Q: The target is the UPF0122 protein DCR73_05530 from Bacillota.

Target sequence: MDELEKKDRYNKLLFIYGNLLTENRLEKIESYFALDLSLSEIAEEDGVSRNAVHLSIKEAIKELEYYESKLHLLERRERIEKLLEDDKSIDEIKETLKKEIEYGI

Starting minibinder: MREDEDEEEAFEELAELAEELEDTGSLLGRRFVRQFRYFLSEAPKMSPGERTFMILRMIFIAARILRRR

The two are predicted to dock like this:
Amino acid sequence: MDELEKKDRYNKLLFIYGNLLTENRLEKIESYFALDLSLSEIAEEDGVSRNAVHLSIKEAIKELEYYESKLHLLERRERIEKLLEDDKSIDEIKETLKKEIEYGI
Amino acid sequence: MREDEDEEEAFEELAELAEELEDTGSLLGRRFVRQFRYFLSEAPKMSPGERTFMILRMIFIAARILRRR
């Protein structure tokens, strides 16, 4: 996965799961992927070491991927969004959503 | 109410937040404004769902920056 694809993925996961992270971890990973701050810039802004920032971001990534591996909310959101883009009928959209609800979103 | 009217209101809120963040002069404010301008350039290429998602996401990010000390 290239860096642009990582940025896109983690920003989406942050929107879905970000409130499950500690505020400190959320702020650092957001600054890195959403605001494009360097590790050094984040460290300076937060008054911590660059290594502490790097570790916090790695831990946040592991948490986000863990939640997605169990809940699949991003995968399901993207499937629904694709149905809306493909000009599916209202009946087709309703049937797909019923299946998503039945499977325990 | 129509979804595009709700999106328009959310966008206006986002634009106000971006102006407020620009006025702070802070690094985080400048980087947020840069991302906002990038969003404006990419928005015509996005689906309505993607656009709304990005607007809401940026509103929450802006709110978090403004709450930081």
């Amino acid at each position: 996965m290239d860096e642009l694809e990582k940025k896109d993925r983690y920003n989406k996961l942050l929107f879905i799961y970000g409130n499950l992270l500690t505020e400190n971890r959320l702020e650092k990973i957001e600054s890195y992927f959403a605001l494009d701050l360097s590790l050094s810039e984040i460290a300076e802004e937060d008054g911590v070491s660059r290594n502490a920032v790097h570790l916090s971001i790695k831990e946040a990534i592991k948490e986000l991927e863990y939640y997605e591996s169990k809940l699949h909310l991003l995968e399901r959101r993207e499937r629904i969004e694709k149905l809306l883009e493909d000009d599916k009928s209202i009946d087709e959209i309703k049937e797909t959503l019923k299946k998503e609800i039945e499977y325990g979103i | 109410m129509r979804e595009d009217e709700d999106e328009e209101e959310a966008f206006e809120e986002l634009a106000e937040l971006a102006e407020e963040l620009e006025d702070t002069g802070s690094l985080l404010g400048r980087r947020f404004v840069r991302q906002f301008r990038y969003f404006l350039s990419e928005a015509p290429k996005m689906s309505p769902g993607e656009r709304t998602f990005m607007i809401l996401r940026m509103i929450f990010i802006a709110a978090r920056i403004l709450r930081r000390r």

A: All structures and effects on binding here are a prediction model's plausible guesses, not measurements.

Q: Is the binder's Phe32His variant going to bind the target worse?

A: Yes, far worse by prediction. Phe32, on the binder's second helix, rests against target Leu35, and with histidine the binder has no reliable placement. A smaller, more polar ring probably covers that leucine poorly. The starting design remains the parent sequence, the best so far, on which the next trial builds.

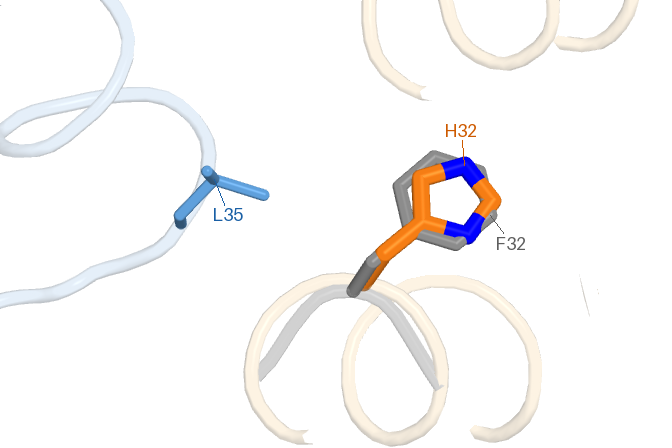
Phe32His is overlaid on the earlier pose beside target Leu35, with the old side chain gray, the new one orange and the target blue. These views use one predicted model apiece and draw its polar contacts as dashes; the description keeps to bonds found in a majority of the models.

Q: Briefly: Arg31Ala and binding?

A: A predicted improvement, so Ala31 enters the parent sequence. On the second helix, Arg31 touches target Leu35 and Leu37, hydrogen-bonds to the Asp36 backbone and pairs with Glu41. Alanine keeps only the Leu37 contact, while binder Leu28 takes over from Leu27 against target Glu45. The contacts don't readily explain the gain, though pinning down a flexible arginine may cost more than it returns.

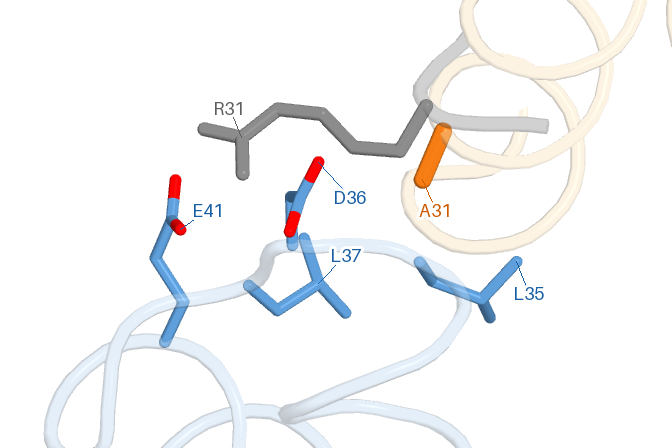
Arg31Ala is shown with target Leu35, Asp36, Leu37 and Glu41.

Q: Would the Gly49Phe variant hurt the binder's grip on the target?

A: No, binding is expected to hold steady. At this third-helix position, neither glycine nor the added ring makes lasting contact with the target. The parent sequence keeps glycine.

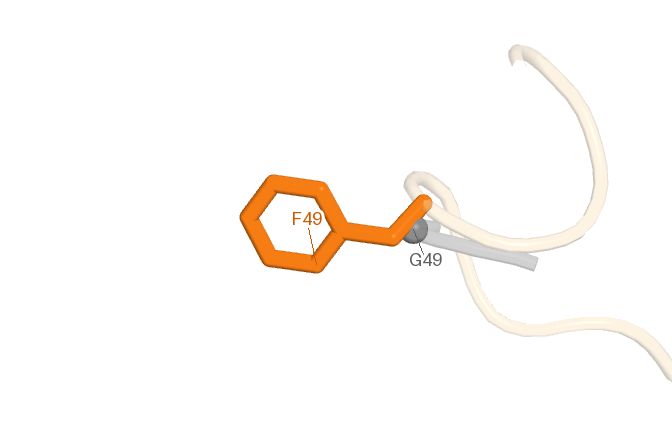
Gly49Phe is shown with no target residue close enough to draw.

Q: If the binder carried Arg57Phe, would its binding get stronger?

A: Yes, it is predicted to get stronger, and Phe57 is carried forward. On the third helix, Arg57 hydrogen-bonds to target Asn11 and lies against Phe15. Phenylalanine gives up the hydrogen bond, still touches both residues, and also reaches target Leu14 and Ala34. Binder Ile61 now meets that alanine too. This largely nonpolar patch seems to suit a flat hydrophobic ring better than a charge.

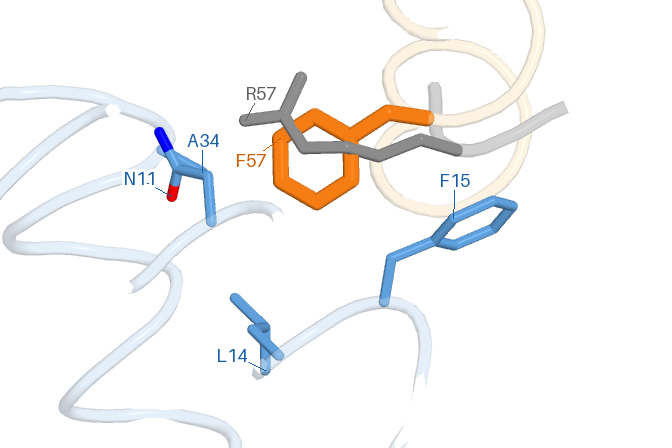
Arg57Phe is shown with target Asn11, Leu14, Phe15 and Ala34.

Q: With Phe57 in place, is Gly49Phe likely to strengthen binding?

A: No, it is predicted to be about neutral. This time the ring lies along target Glu81, Leu84 and Glu85, where glycine has no steady contact, while binder Arg68 loses its salt bridge to target Glu27. A wider interface need not be a better one, and the replacement is left out.

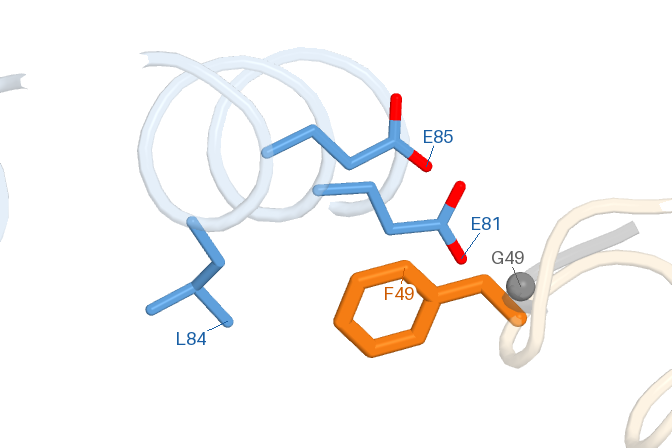
Gly49Phe is shown with target Glu81, Leu84 and Glu85.

Q: Is a variant with Gln35Tyr, Leu56Tyr and Phe57Arg going to bind worse?

A: Yes, far worse in the model, and the binder sits differently. Its residue 35 moves from target Leu35 and Asp36 to Phe15 and Ala34, and its residue 56 loses target Phe15. Binder Arg57 leaves the nonpolar patch to pair with target Glu23 and Glu30. This trial can't assign blame to any single replacement, and none is kept.

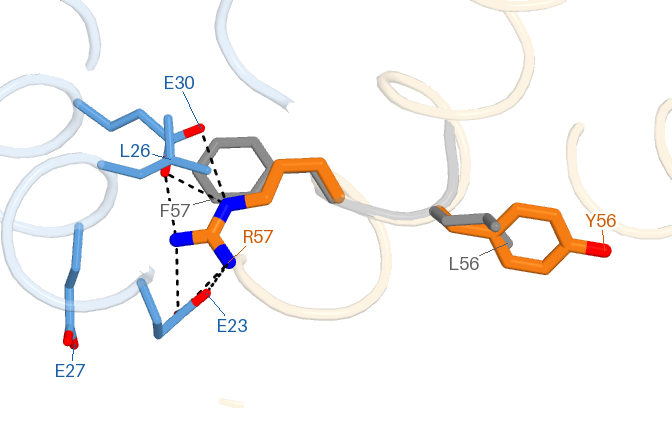
Phe57Arg and Leu56Tyr appear near target Glu23, Leu26, Glu27 and Glu30, with the old binder overlaid on the new pose.

Q: Briefly: Phe53Leu and binding?

A: It greatly impairs predicted binding. Phe53, on the third helix, lies against target Lys12, Phe15 and Arg77, whereas leucine reaches only Arg77. The broad ring probably spans the target's aromatic ring and the long stems of its basic residues in a way leucine can't. Phe53 stays.

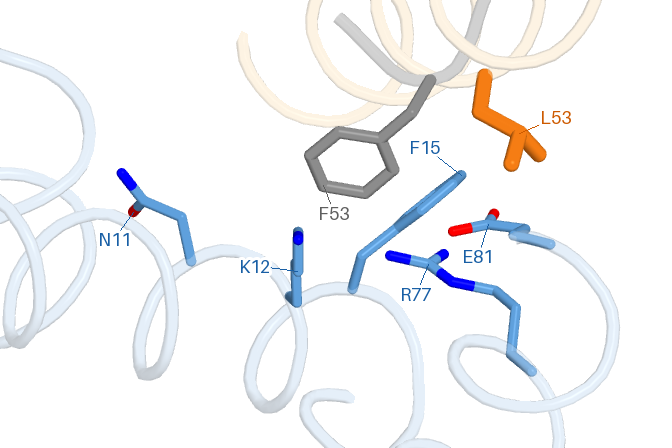
Phe53Leu is shown with target Asn11, Lys12, Phe15, Arg77 and Glu81.

Q: Would Phe32Leu hurt the binder's grip?

A: Yes, it is expected to weaken binding severely. Phenylalanine covers target Leu35, but the leucine variant has no dependable pose from which to read contacts. Taken with histidine, this suggests that neither a small ring nor hydrophobicity alone is enough here. The parent sequence keeps Phe32.

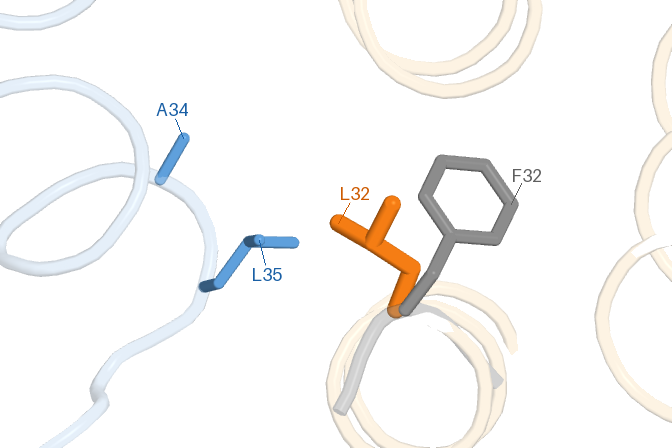
Phe32Leu is overlaid on the earlier pose beside target Ala34 and Leu35.

Q: If the binder carried Arg64Trp, would binding get stronger?

A: No, modelled binding weakens sharply instead. Arg64, on the third helix, lies across target Leu26 and forms salt bridges with Glu23 and Glu30. With tryptophan, the binder's placement becomes uncertain. A bulky neutral ring presumably makes a poor partner for this acidic stretch, and Arg64 stays.

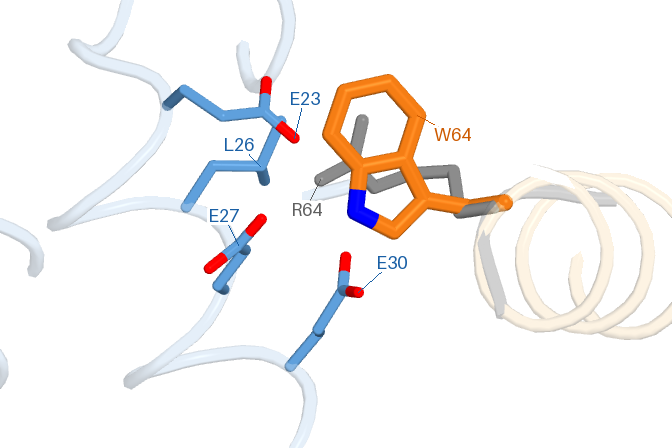
Arg64Trp is overlaid on the earlier pose near target Glu23, Leu26, Glu27 and Glu30.

Q: Is Asp4Ser likely to strengthen binding?

A: No, the prediction is about neutral. Position 4 is on the binder's first helix, and neither aspartate nor serine steadily touches the target. Binder Ile61 picks up target Glu30 without evident benefit, and the parent sequence is unchanged.

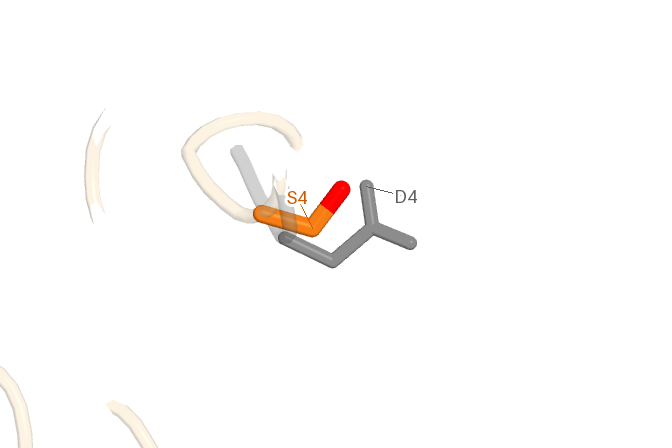
Asp4Ser is shown with no target residue near enough to draw.

Q: Is the Phe57Tyr variant going to bind worse?

A: Yes, it is predicted to be worse. Tyrosine keeps the ring's contacts with target Asn11, Leu14, Phe15 and Ala34, and even adds a hydrogen bond to Asn11. Elsewhere, though, binder Leu27, Ile61 and Arg64 lose target Glu45, Ala34 and Glu23, respectively. Accommodating the hydroxyl may shift the binder enough to outweigh the new bond. Phe57 stays.

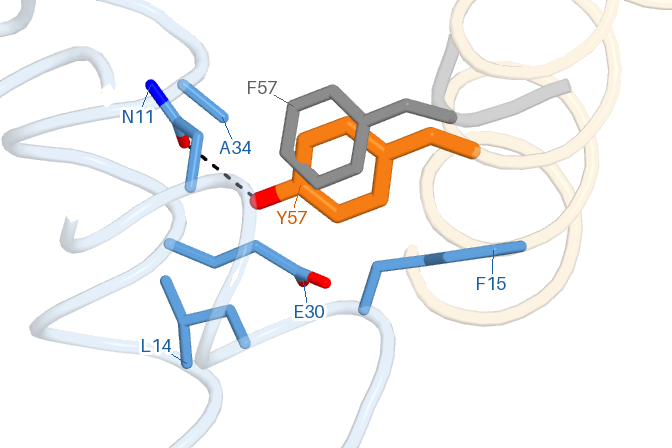
Phe57Tyr is shown with target Asn11, Leu14, Phe15, Glu30 and Ala34.

Q: Briefly: Phe32Trp and binding?

A: Essentially no predicted effect. Tryptophan leans on target Leu35 as phenylalanine does. Set beside histidine and leucine, it suggests that this position needs a large hydrophobic aromatic side chain, with room for either shape. With nothing gained, the parent sequence keeps Phe32.

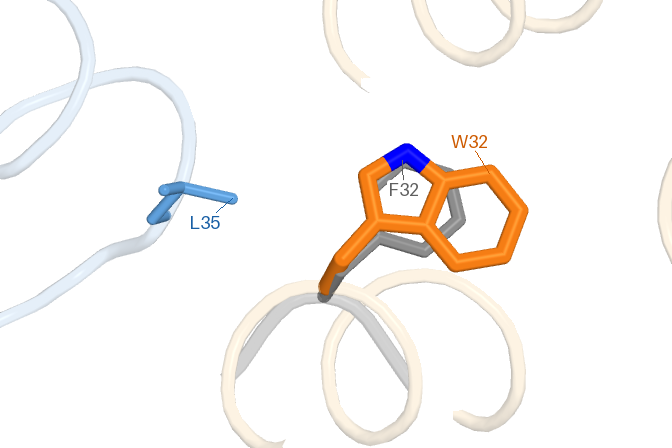
Phe32Trp is shown beside target Leu35.

Q: Would Leu56Tyr on its own hurt the binder's grip?

A: No, computed binding holds steady. Leu56, on the third helix, sits against target Phe15, while tyrosine only grazes it. That contact therefore seems dispensable, and this replacement alone doesn't account for the earlier loss alongside Gln35Tyr and Phe57Arg. Leu56 is retained.

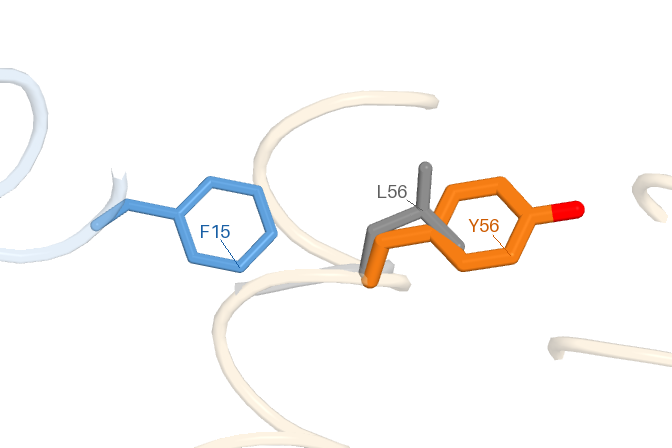
Leu56Tyr is shown beside target Phe15.

Q: If the binder carried Arg68Val, would binding get stronger?

A: No, it is predicted to weaken instead. Arg68, near the end of the third helix, forms salt bridges with target Glu27 and Glu30 and a hydrogen bond with Ser31. Valine, short and uncharged, merely brushes target Glu23 and Glu27. Binder Arg69 steps in to touch Glu27 and pair with Glu30, but apparently doesn't make up the difference. Arg68 stays.

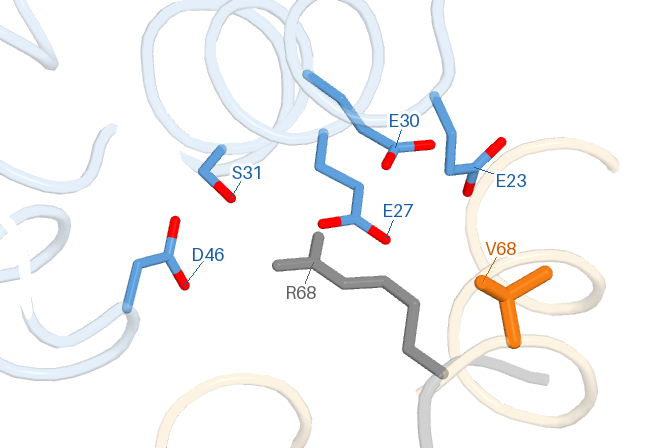
Arg68Val is shown with target Glu23, Glu27, Glu30, Ser31 and Asp46.

Q: Are Ala31Ser, Phe60Asn and Arg68Ala together likely to strengthen binding?

A: No, they are expected to weaken it greatly. In the parent sequence, Ala31 touches target Leu37, Phe60 meets target Phe15, and Arg68 pairs with target Glu27 and Glu30. The variant has no trustworthy pose. Making nonpolar contacts polar while removing a charge plausibly explains this, though each replacement's share is unknown. None is carried forward.

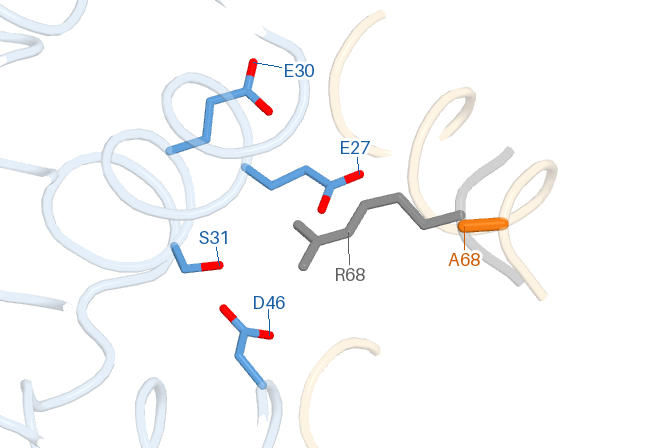
Arg68Ala is shown with target Glu27, Glu30, Ser31 and Asp46.

Q: Is the Phe57Val variant going to bind worse?

A: Yes, the prediction is much worse. Valine still touches target Asn11 and Phe15 but lacks the ring's contacts with Leu14 and Ala34. Binder Ile61 also loses target Leu35, while binder Glu50 pairs with target Lys12 and comes close to the like-charged Asp8. Valine is probably too short to fill the patch, and Phe57 stays.

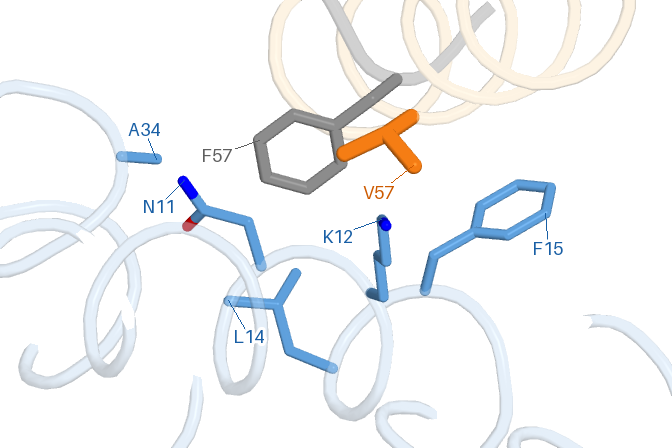
Phe57Val is shown with target Asn11, Lys12, Leu14, Phe15 and Ala34.

Q: Briefly: what do Leu28Arg, Gly49Phe and Ile65Leu together do to binding?

A: They are predicted to improve it, and all three join the parent sequence. On the second helix, Leu28 only skims target Ser31, Leu35 and Leu37, whereas arginine hydrogen-bonds to Ser31, lies along Leu35 and forms a salt bridge with Asp46. Binder Phe49 adds contact with target Glu81, Leu84 and Glu85, and binder Leu65 touches target Leu35 as isoleucine does.

Arginine's long stem and charged tip look well matched to this mixed surface, and Gly49Phe alone is predicted to be neutral. Still, neither Leu28Arg nor Ile65Leu is seen in isolation, so the credit belongs to the combination.

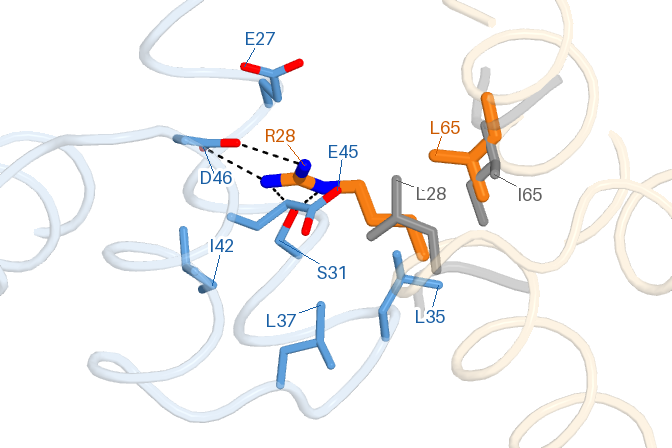
Leu28Arg and Ile65Leu are shown with target Glu27, Ser31, Leu35, Leu37, Ile42, Glu45 and Asp46.

Q: Would Arg28Lys, Gln35Trp and Leu65Tyr together hurt the binder's grip?

A: Yes, modelled binding weakens greatly. In the parent sequence, all three positions touch target Leu35, and Arg28 also bonds to target Ser31 and Asp46. The variant can't be placed reliably. Two larger rings may crowd that leucine, and lysine may not reproduce arginine's bonds, but these effects can't be separated. None is kept.

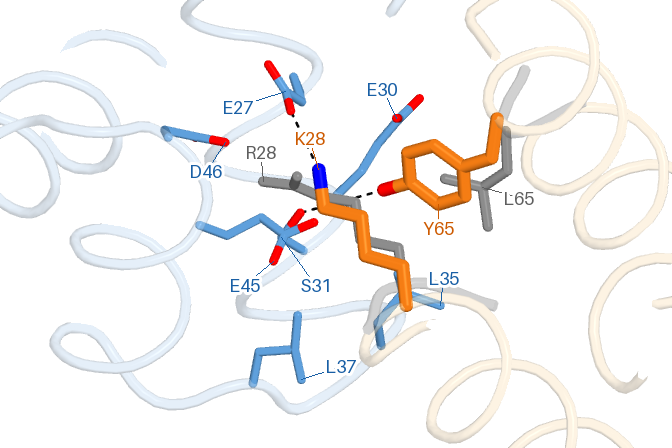
Arg28Lys and Leu65Tyr are shown with target Glu27, Glu30, Ser31, Leu35, Leu37, Glu45 and Asp46.

Q: If the binder carried Phe57Arg alone, would binding get stronger?

A: No, it is expected to weaken instead. Arginine keeps target Asn11 and Phe15 but lets go of Leu14 and Ala34. Binder Phe49 loses target Leu84 and Glu85, and binder Phe53 loses target Lys12. A new salt bridge from binder Arg28 to target Glu27 apparently doesn't compensate. The patch again seems to prefer a nonpolar ring, and Phe57 stays.

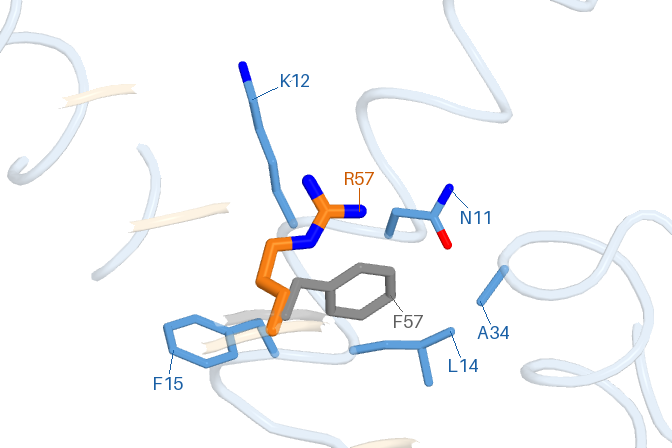
Phe57Arg is shown with target Asn11, Lys12, Leu14, Phe15 and Ala34.

Q: Which design is best overall?

A: The one carrying Leu28Arg, Arg31Ala, Gly49Phe, Arg57Phe and Ile65Leu. It is predicted to bind far better than the starting design, and its interface is modelled with confidence.

Final minibinder: MREDEDEEEAFEELAELAEELEDTGSLRGRAFVRQFRYFLSEAPKMSPFERTFMILFMIFIAARLLRRR

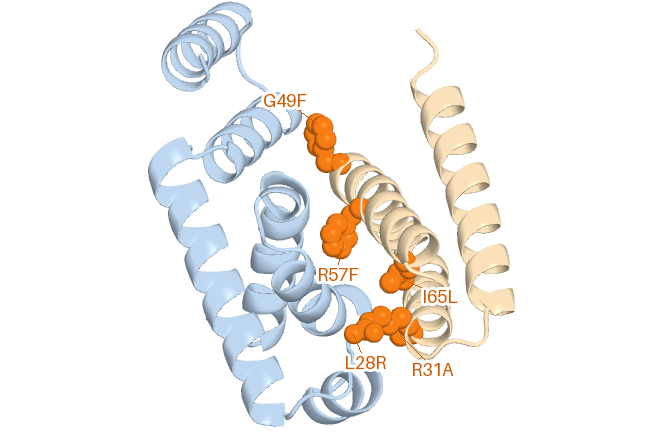
The whole final complex is shown with the target pale blue, the binder pale orange and the side chains that differ from the start as orange spheres.

Q: What does this target want from a binder?

A: The predictions favor aromatic rings over the target's nonpolar patches and arginines facing its acidic residues, all from the binder's second and third helices. Binder Phe53, Phe57 and Phe60 gather around target Phe15. Phenylalanine is preferred to leucine at 53, and to arginine, tyrosine or valine at 57. Against target Leu35, binder position 32 accepts phenylalanine or tryptophan, but not histidine or leucine.

Binder Arg64 and Arg68 meet the acidic stretch of target Glu23, Glu27 and Glu30, and the neutral replacements tried there lower predicted binding. Not every salt bridge helps, however, since alanine is favored over arginine at binder position 31. Binder Arg28, Phe49 and Leu65 are favored as a set.

The predictions argue against shrinking the central rings, making them more polar or removing the charges at 64 and 68. More tentatively, they also discourage adding several bulky side chains around target Leu35 at once.